# Tuning a minibinder against the UPF0102 protein DWV34_11015

The starting design was a 78-residue minibinder that rested its first helix and the edge of its sheet against DWV34_11015, a UPF0102 protein from the Terrabacteria group. Every structure and change in binding here was computed, not measured.

Target: MKNHRKTGMEKEETACRFLLTQGYEVIERNFYSRYGEIDIIARDGQYLVFAEVKYRRSTAFGYPGEAVDRRKQQKIHKTAEYYLFCRGMFDRPARFDVVEIIGKKIRVIKNAF

Starting binder: MSDEEFLRLLDLALEAIAERFGVSPSELKPRGLEPLEDDDDDEPRFRFEFESADGRRYEVEVALNPDGFPEAEARLAR

Co-folded model of the target and the binder:
Amino acid sequence: MKNHRKTGMEKEETACRFLLTQGYEVIERNFYSRYGEIDIIARDGQYLVFAEVKYRRSTAFGYPGEAVDRRKQQKIHKTAEYYLFCRGMFDRPARFDVVEIIGKKIRVIKNAF
Amino acid sequence: MSDEEFLRLLDLALEAIAERFGVSPSELKPRGLEPLEDDDDDEPRFRFEFESADGRRYEVEVALNPDGFPEAEARLAR
């Protein structure tokens, strides 16, 4: 098996680069706080975007009830609030996106949570 | 590799499609990105996938050579 840590870093880097092709400006990667972590922080127009990277090997049919991990969503929201406070970005609209990598195909799901 | 260098590779990929197939870069939408297997950080290589407005798909392999001269090879996907 390949090194899981290295593979995860490659997927996050690929996600950042894909966001560049979509017109985003990547501001920060792997922002950590005591509340949690955020994979990518970027701008898309006037939005400050907090993006989660999801990797799936394939679109195997029968992925019933895709589990939206609400605990992770809450951690990301708290971490994003902390980021906004620390950076003084109170008046910027915020958005939470997902960068989904399925094999070599990539899509961005805006306002995913 | 810097974001500016990566965006230059993206521009070269779009130009390669335009030169070979006559498709305007503005009609191309990025649909995929794959870093190519390479143990050498001096030669980053990528495969871009694009879809044109008429649904045709293109693949472009791009690299920045160690001496700084970029290479791009575009082909129709499928």
């Amino acid at each position: 098996m390949k090194n899981h840590r290295k593979t995860g870093m490659e997927k996050e880097e690929t996600a950042c680069r894909f966001l560049l092709t979509q017109g985003y400006e990547v501001i920060e990667r792997n922002f950590y706080s005591r509340y949690g972590e955020i994979d990518i922080i970027a701008r898309d127009g006037q939005y400050l975007v907090f993006a989660e990277v999801k990797y799936r090997r394939s679109t195997a049919f029968g992925y019933p009830g895709e589990a939206v991990d609400r605990r992770k969503q809450q951690k990301i929201h708290k971490t994003a609030e902390y980021y906004l406070f620390c950076r003084g970005m109170f008046d910027r609209p915020a958005r939470f996106d997902v960068v989904e990598i399925i094999g070599k195909k990539i899509r961005v799901i805006k306002n995913a949570f | 590799m810097s974001d500016e260098e990566f965006l230059r590779l993206l521009d070269l990929a779009l130009e390669a499609i335009a030169e070979r197939f006559g498709v305007s870069p503005s009609e191309l939408k990025p649909r995929g990105l794959e870093p190519l297997e390479d143990d050498d950080d001096d030669e980053p290589r990528f495969r871009f996938e694009f879809e044109s407005a008429d649904g045709r798909r293109y693949e472009v392999e791009v690299a920045l050579n160690p001496d700084g001269f970029p290479e791009a090879e575009a082909r129709l996907a499928r």

The binder's D3, F6, L7 and L10 covered a target helix around R17, L20 and T21, joined by P30, L33 and F46 from the sheet. On the first strand, binder R31 and L33 made backbone hydrogen bonds to target I106 and K104. The second strand supplied a salt bridge from binder E49 to target K105.

Each variant was built on the best design so far, the incumbent. Swapped residues are always the binder's.

## L33F, E34K and E49S

L33 lay against target T14, R17 and F18, E34 touched K104, and E49 paired with K105. These swaps made predicted binding much weaker, and no reliable pose emerged. Removing two acids and adding a lysine beside the target's lysines probably hurt, though the bulkier F33 could also have been responsible.

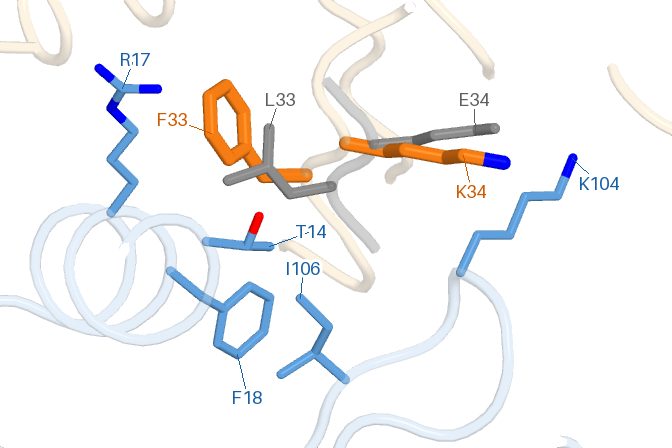
L33F and E34K near target T14, R17, F18, K104 and I106, with the variant laid onto the earlier pose (old side chains gray, new ones orange, target residues blue). Each close-up shows one of several predicted models, with close polar atoms joined by dashes; only those that persist from model to model count as bonds in the text.

## L10I and E49F

L10, on the first helix, touched target T21, while E49 held the K105 salt bridge. In simulations, this variant was predicted to bind far less favorably than the incumbent and found no convincing placement. Isoleucine branches close to the backbone and may have fitted the helix poorly, and phenylalanine could not replace the charge pair.

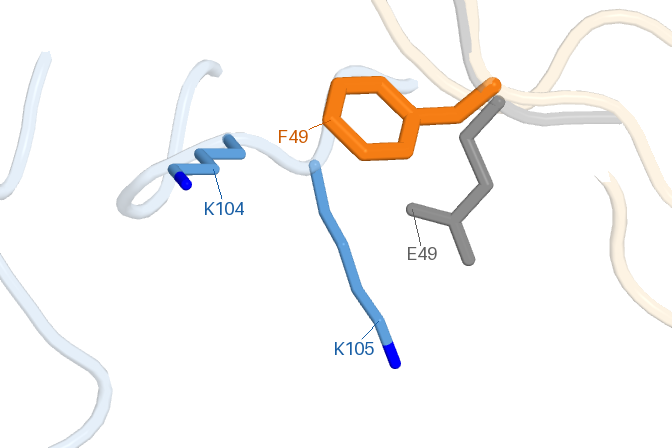
E49F beside target K104 and K105.

## L10H, P30V and R31I

L10 and P30 both met target T21, and R31 bonded to I106 through its backbone. The trio seemed favorable to predicted binding, and this variant became the incumbent.

H10 kept the T21 contact, I31 kept the hydrogen bond, and V30 reached F18 as well as T21. Valine and isoleucine suit strands, so they may have steadied the sheet's edge, and losing the arginine removed a positive charge near a lysine-rich stretch of the target. No swap could be credited alone.

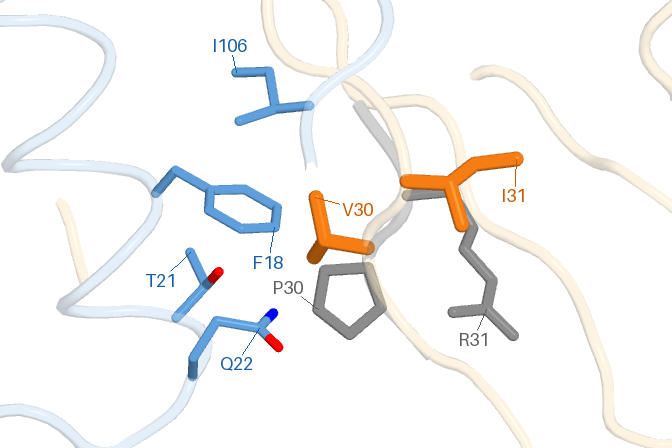
P30V and R31I with target F18, T21, Q22 and I106.

## H10F, V30P and F46L

H10 touched target T21, V30 touched F18 and T21, and F46 lay against R17. Scored against the incumbent, this variant's predicted binding was about equivalent, so it was not kept.

F10 still met T21, but P30 retained only F18, and L46 merely grazed R17. New contacts from binder F6 to target L20 and binder I31 to target K105 may have offset the losses.

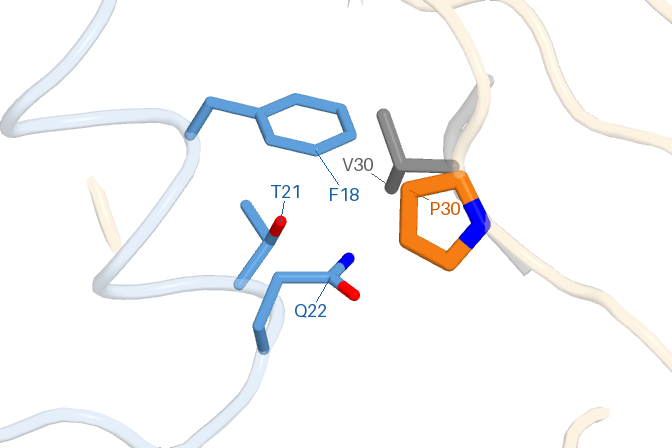
V30P near target F18, T21 and Q22.

## L7I, L33I and F46M

L7 rested on target L20, L33 on T14 and R17, and F46 on R17. With these swaps, the modelled binder appeared to bind far less tightly, and its position became uncertain. All three replacements were hydrophobic, which suggested that shape mattered as well as greasiness.

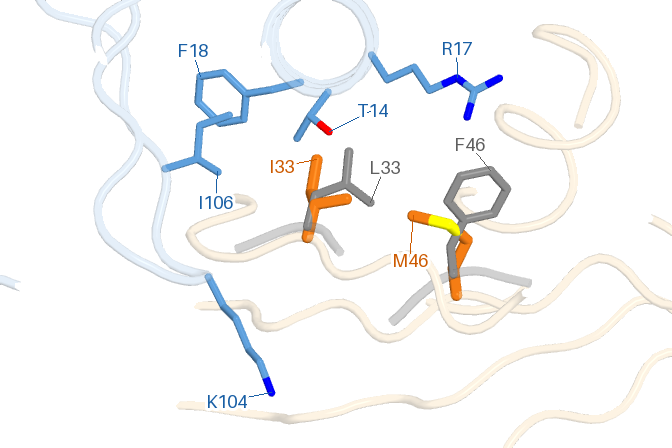
L33I and F46M with target T14, R17, F18, K104 and I106.

## F6Y, F46S and E49Q

F6 contacted target R17 and T21, F46 also met R17, and E49 paired with K105. The combination made computed binding much weaker, leaving no trustworthy pose. An aromatic ring can lie along an arginine side chain, and this variant altered both rings at R17 while also neutralizing the salt bridge.

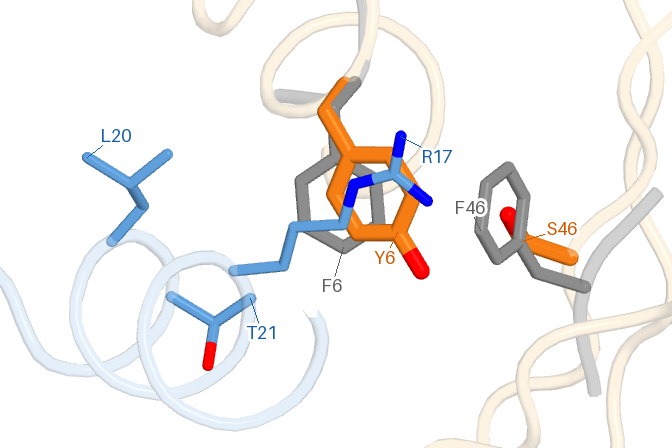
F6Y and F46S near target R17, L20 and T21.

## D42G and R45I

Neither D42, in a loop, nor R45, on the second strand, touched the target consistently. The variant was predicted to bind less favorably than the incumbent. The new residues made no lasting contact either, so the interface offered no explanation.

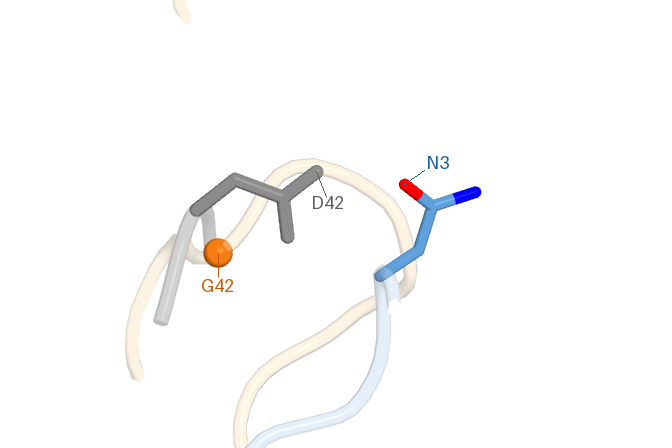
D42G near target N3, with the old binder laid onto the new pose.

## S2T, G32S and F46L

S2 had no lasting target contact, G32 brushed K104, K105 and I106, and F46 lay against R17. Together, the swaps seemed unfavorable to predicted binding.

T2 stayed clear and S32 still only brushed the target, but L46 lost R17. Binder L33 also lost its hydrogen bond to target K104, although binder M1 gained one to R17. Leucine had now covered R17 poorly twice. Since the earlier variant broke even, the serine on the pairing strand may have shared the blame.

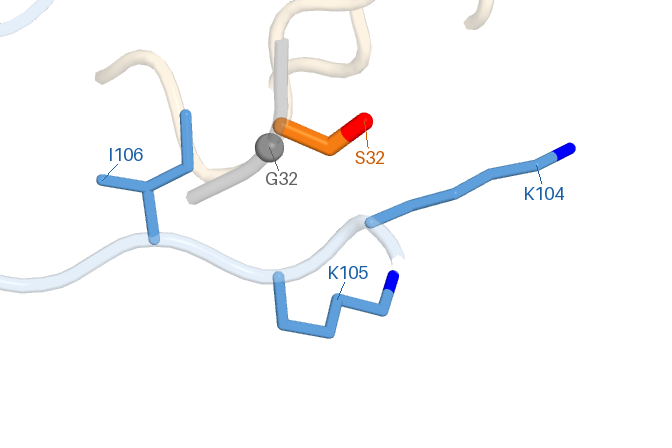
G32S beside target K104, K105 and I106.

## L7Y, L33H and R57Q

L7 touched target L20, L33 touched T14 and R17, and R57 sat near the like-charged K105. This variant's computed binding was judged far worse than the incumbent's, with no dependable pose. Any relief from removing the repulsion was presumably outweighed by putting rings in place of two interface leucines.

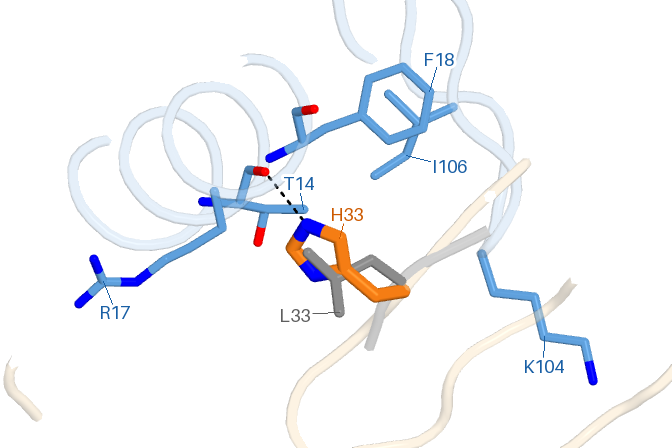
L33H with target T14, R17, F18, K104 and I106.

## F6L, L33V and F46Y

F6, L33 and F46 all converged on target R17. With all three swapped, the binder was predicted to bind much less tightly and could not be placed reliably. Two side chains shrank and the third gained a hydroxyl, plausibly spoiling the fit around the arginine.

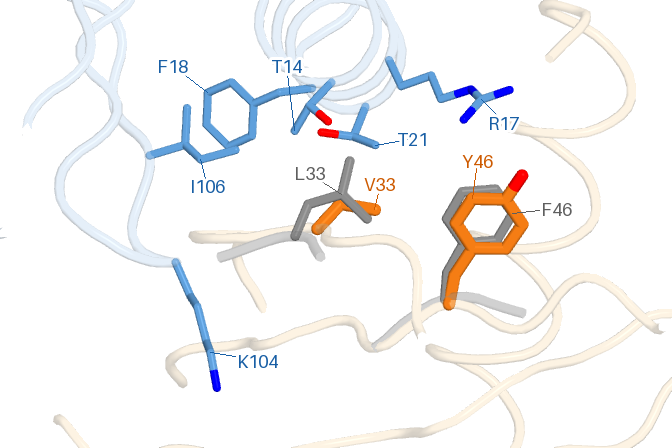
L33V and F46Y near target T14, R17, F18, T21, K104 and I106, with the variant laid onto the earlier pose.

## S24P and E49Y

S24 sat in a loop with no regular target contact, while E49 leaned on K105 and formed its salt bridge. The pair made predicted binding stronger, giving a new incumbent.

Y49 lay against target K104 instead, perhaps setting its ring along the lysine's hydrocarbon stem. P24 made no contact but may have stiffened its loop. The gain came despite binder L33 losing its K104 hydrogen bond and binder D3 approaching the like-charged target E13. The salt bridge was evidently dispensable here, so its loss alone was a doubtful explanation for the earlier setbacks.

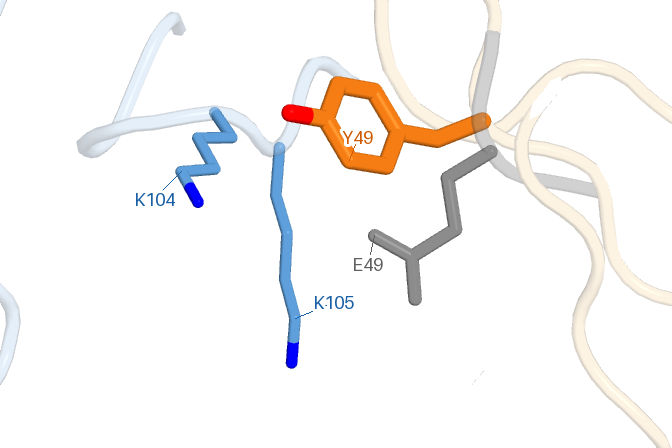
E49Y beside target K104 and K105.

## E4R, L12A and E71T

E4 and L12, on the first helix, and E71, on the fourth strand, had no stable contacts with the target. In simulations, this variant was predicted to bind more favorably than the incumbent and replaced it.

The new residues stayed off the target too, but the backbone bond from binder L33 to target K104 returned. A small shift in the binder's fold might have restored it, though the contacts did not show how.

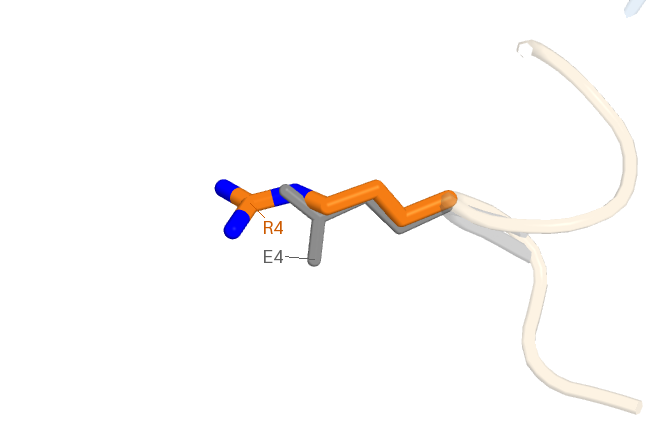
E4R, with no target residue close enough to draw.

## L7S, E37N and Y49H

L7 touched target L20, the loop residue E37 sat near the like-charged E10, and Y49 lay against K104. The set seemed inconsequential for predicted binding, and the incumbent stayed.

S7 and N37 made no lasting contacts, while H49 kept a ring on K104. Binder D38 took over the repulsive spot near target E10, and binder D39 gained a salt bridge to R17. That bridge may have compensated for losing the leucine's contact.

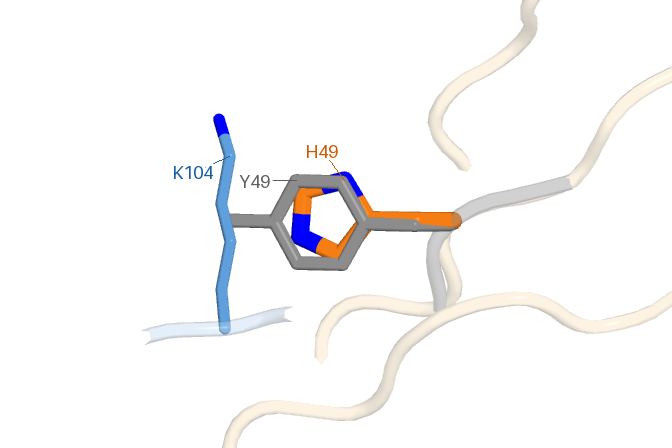
Y49H beside target K104.

## H10G, I31L and L33F

H10 touched target T21, I31 bonded to I106, and L33 combined its T14 and R17 contacts with the K104 backbone bond. Against the incumbent, this variant's modelled binding was judged far worse.

L31 kept its bond. F33 reached more of the target, adding F18 and I106, but lost the bond to K104. G10 let go of T21, as did binder F6 and V30, although L7 picked it up. The larger ring may have pried the strand away, and glycine may have loosened the helix.

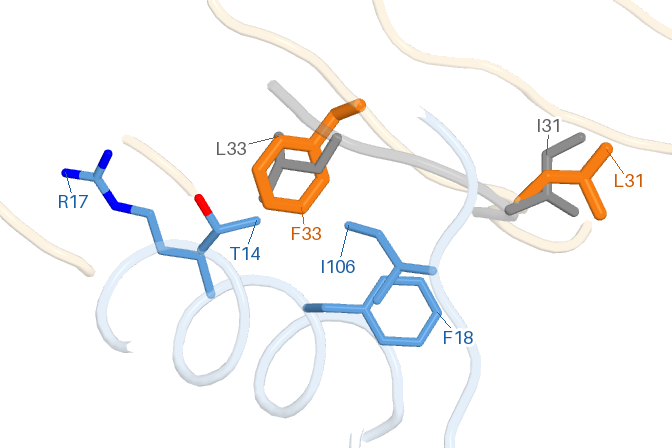
L33F and I31L with target T14, R17, F18 and I106.

## D3E, F6L and E34L

D3 touched target L20 and by now formed a salt bridge with R29, while lying near E13. F6 met R17 and T21, and E34 grazed K104. With these swaps, the modelled binder appeared to hold far less tightly, and no credible pose remained. D3E preserved the charge and E34 had contributed little contact, making the lost ring a reasonable, unproven suspect.

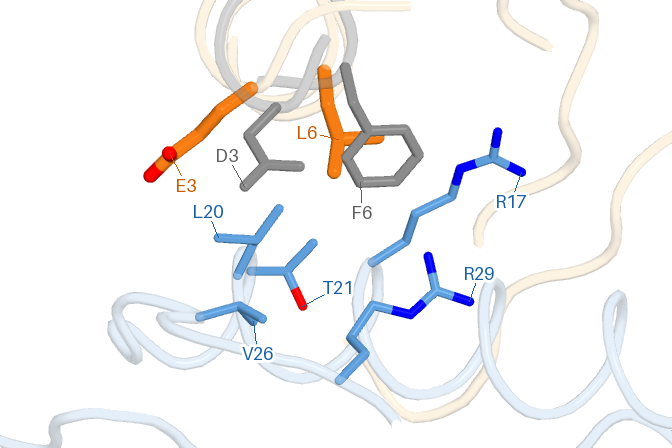
F6L and D3E near target R17, L20, T21, V26 and R29.

## F6D, Y49V and R57Y

F6 lay against target R17 and T21, Y49 against K104, and R57 near K105. The swaps made predicted binding much weaker, without a well-defined pose. Aspartate might have paired with R17, but any such attraction apparently could not make up for removing two interface rings.

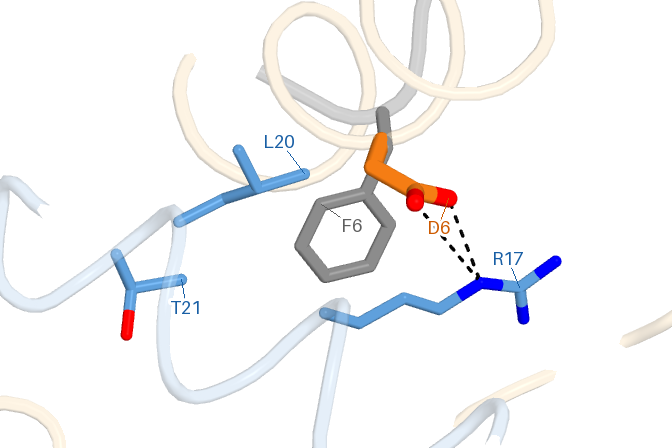
F6D near target R17, L20 and T21.

## H10I and F46Y

H10 touched target T21 and F46 touched R17. The variant's computed binding was less favorable than the incumbent's, and it was dropped.

I10 kept T21, but Y46 only skimmed R17. Binder D3 switched its salt bridge from target R29 to R17, and binder L33 lost the K104 backbone bond. The hydroxyl or the branched isoleucine may have nudged the binder out of position.

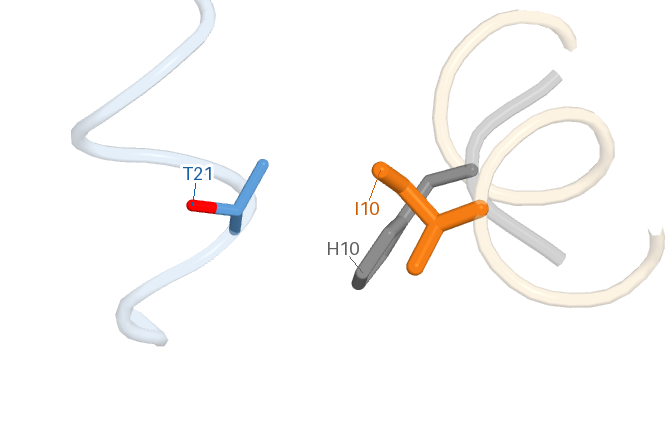
H10I beside target T21.

## The final design

The best design was the E4R, L12A and E71T variant, which also carried L10H, P30V, R31I, S24P and E49Y. Its predicted binding was far better than the starting design's, and its interface was modelled with confidence.

Final binder: MSDREFLRLHDAALEAIAERFGVPPSELKVIGLEPLEDDDDDEPRFRFYFESADGRRYEVEVALNPDGFPTAEARLAR

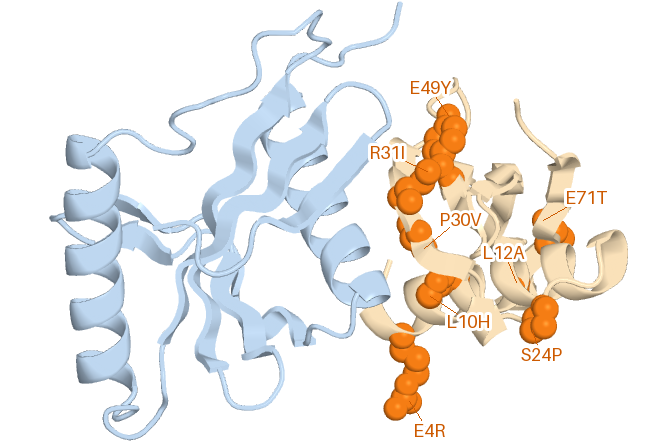
The final complex, with the target pale blue, the binder pale orange and side chains that differ from the start as orange spheres.

## What this target wants

The predictions favored a closely fitted hydrophobic surface over target T14, R17, F18 and T21, built from binder F6, V30, L33 and F46. Every variant that replaced F6 or L33 fared far worse, and none that replaced F46 improved, although other swaps always came along. At position 10, histidine or phenylalanine appeared workable against T21.

They also favored a binder strand whose backbone at positions 31 and 33 paired with target I106 and K104. Beside it, tyrosine or histidine at 49 suited K104, though the variant with phenylalanine there fared badly. Binder D3 supplied an acid for target R29, while L7's contact with L20 looked negotiable.

The predictions argued against resizing or reshaping L33, altering the rings around R17, and putting glycine or isoleucine at position 10. Extra contacts and conservative chemistry guaranteed nothing, and swaps away from the interface shifted predicted binding in both directions.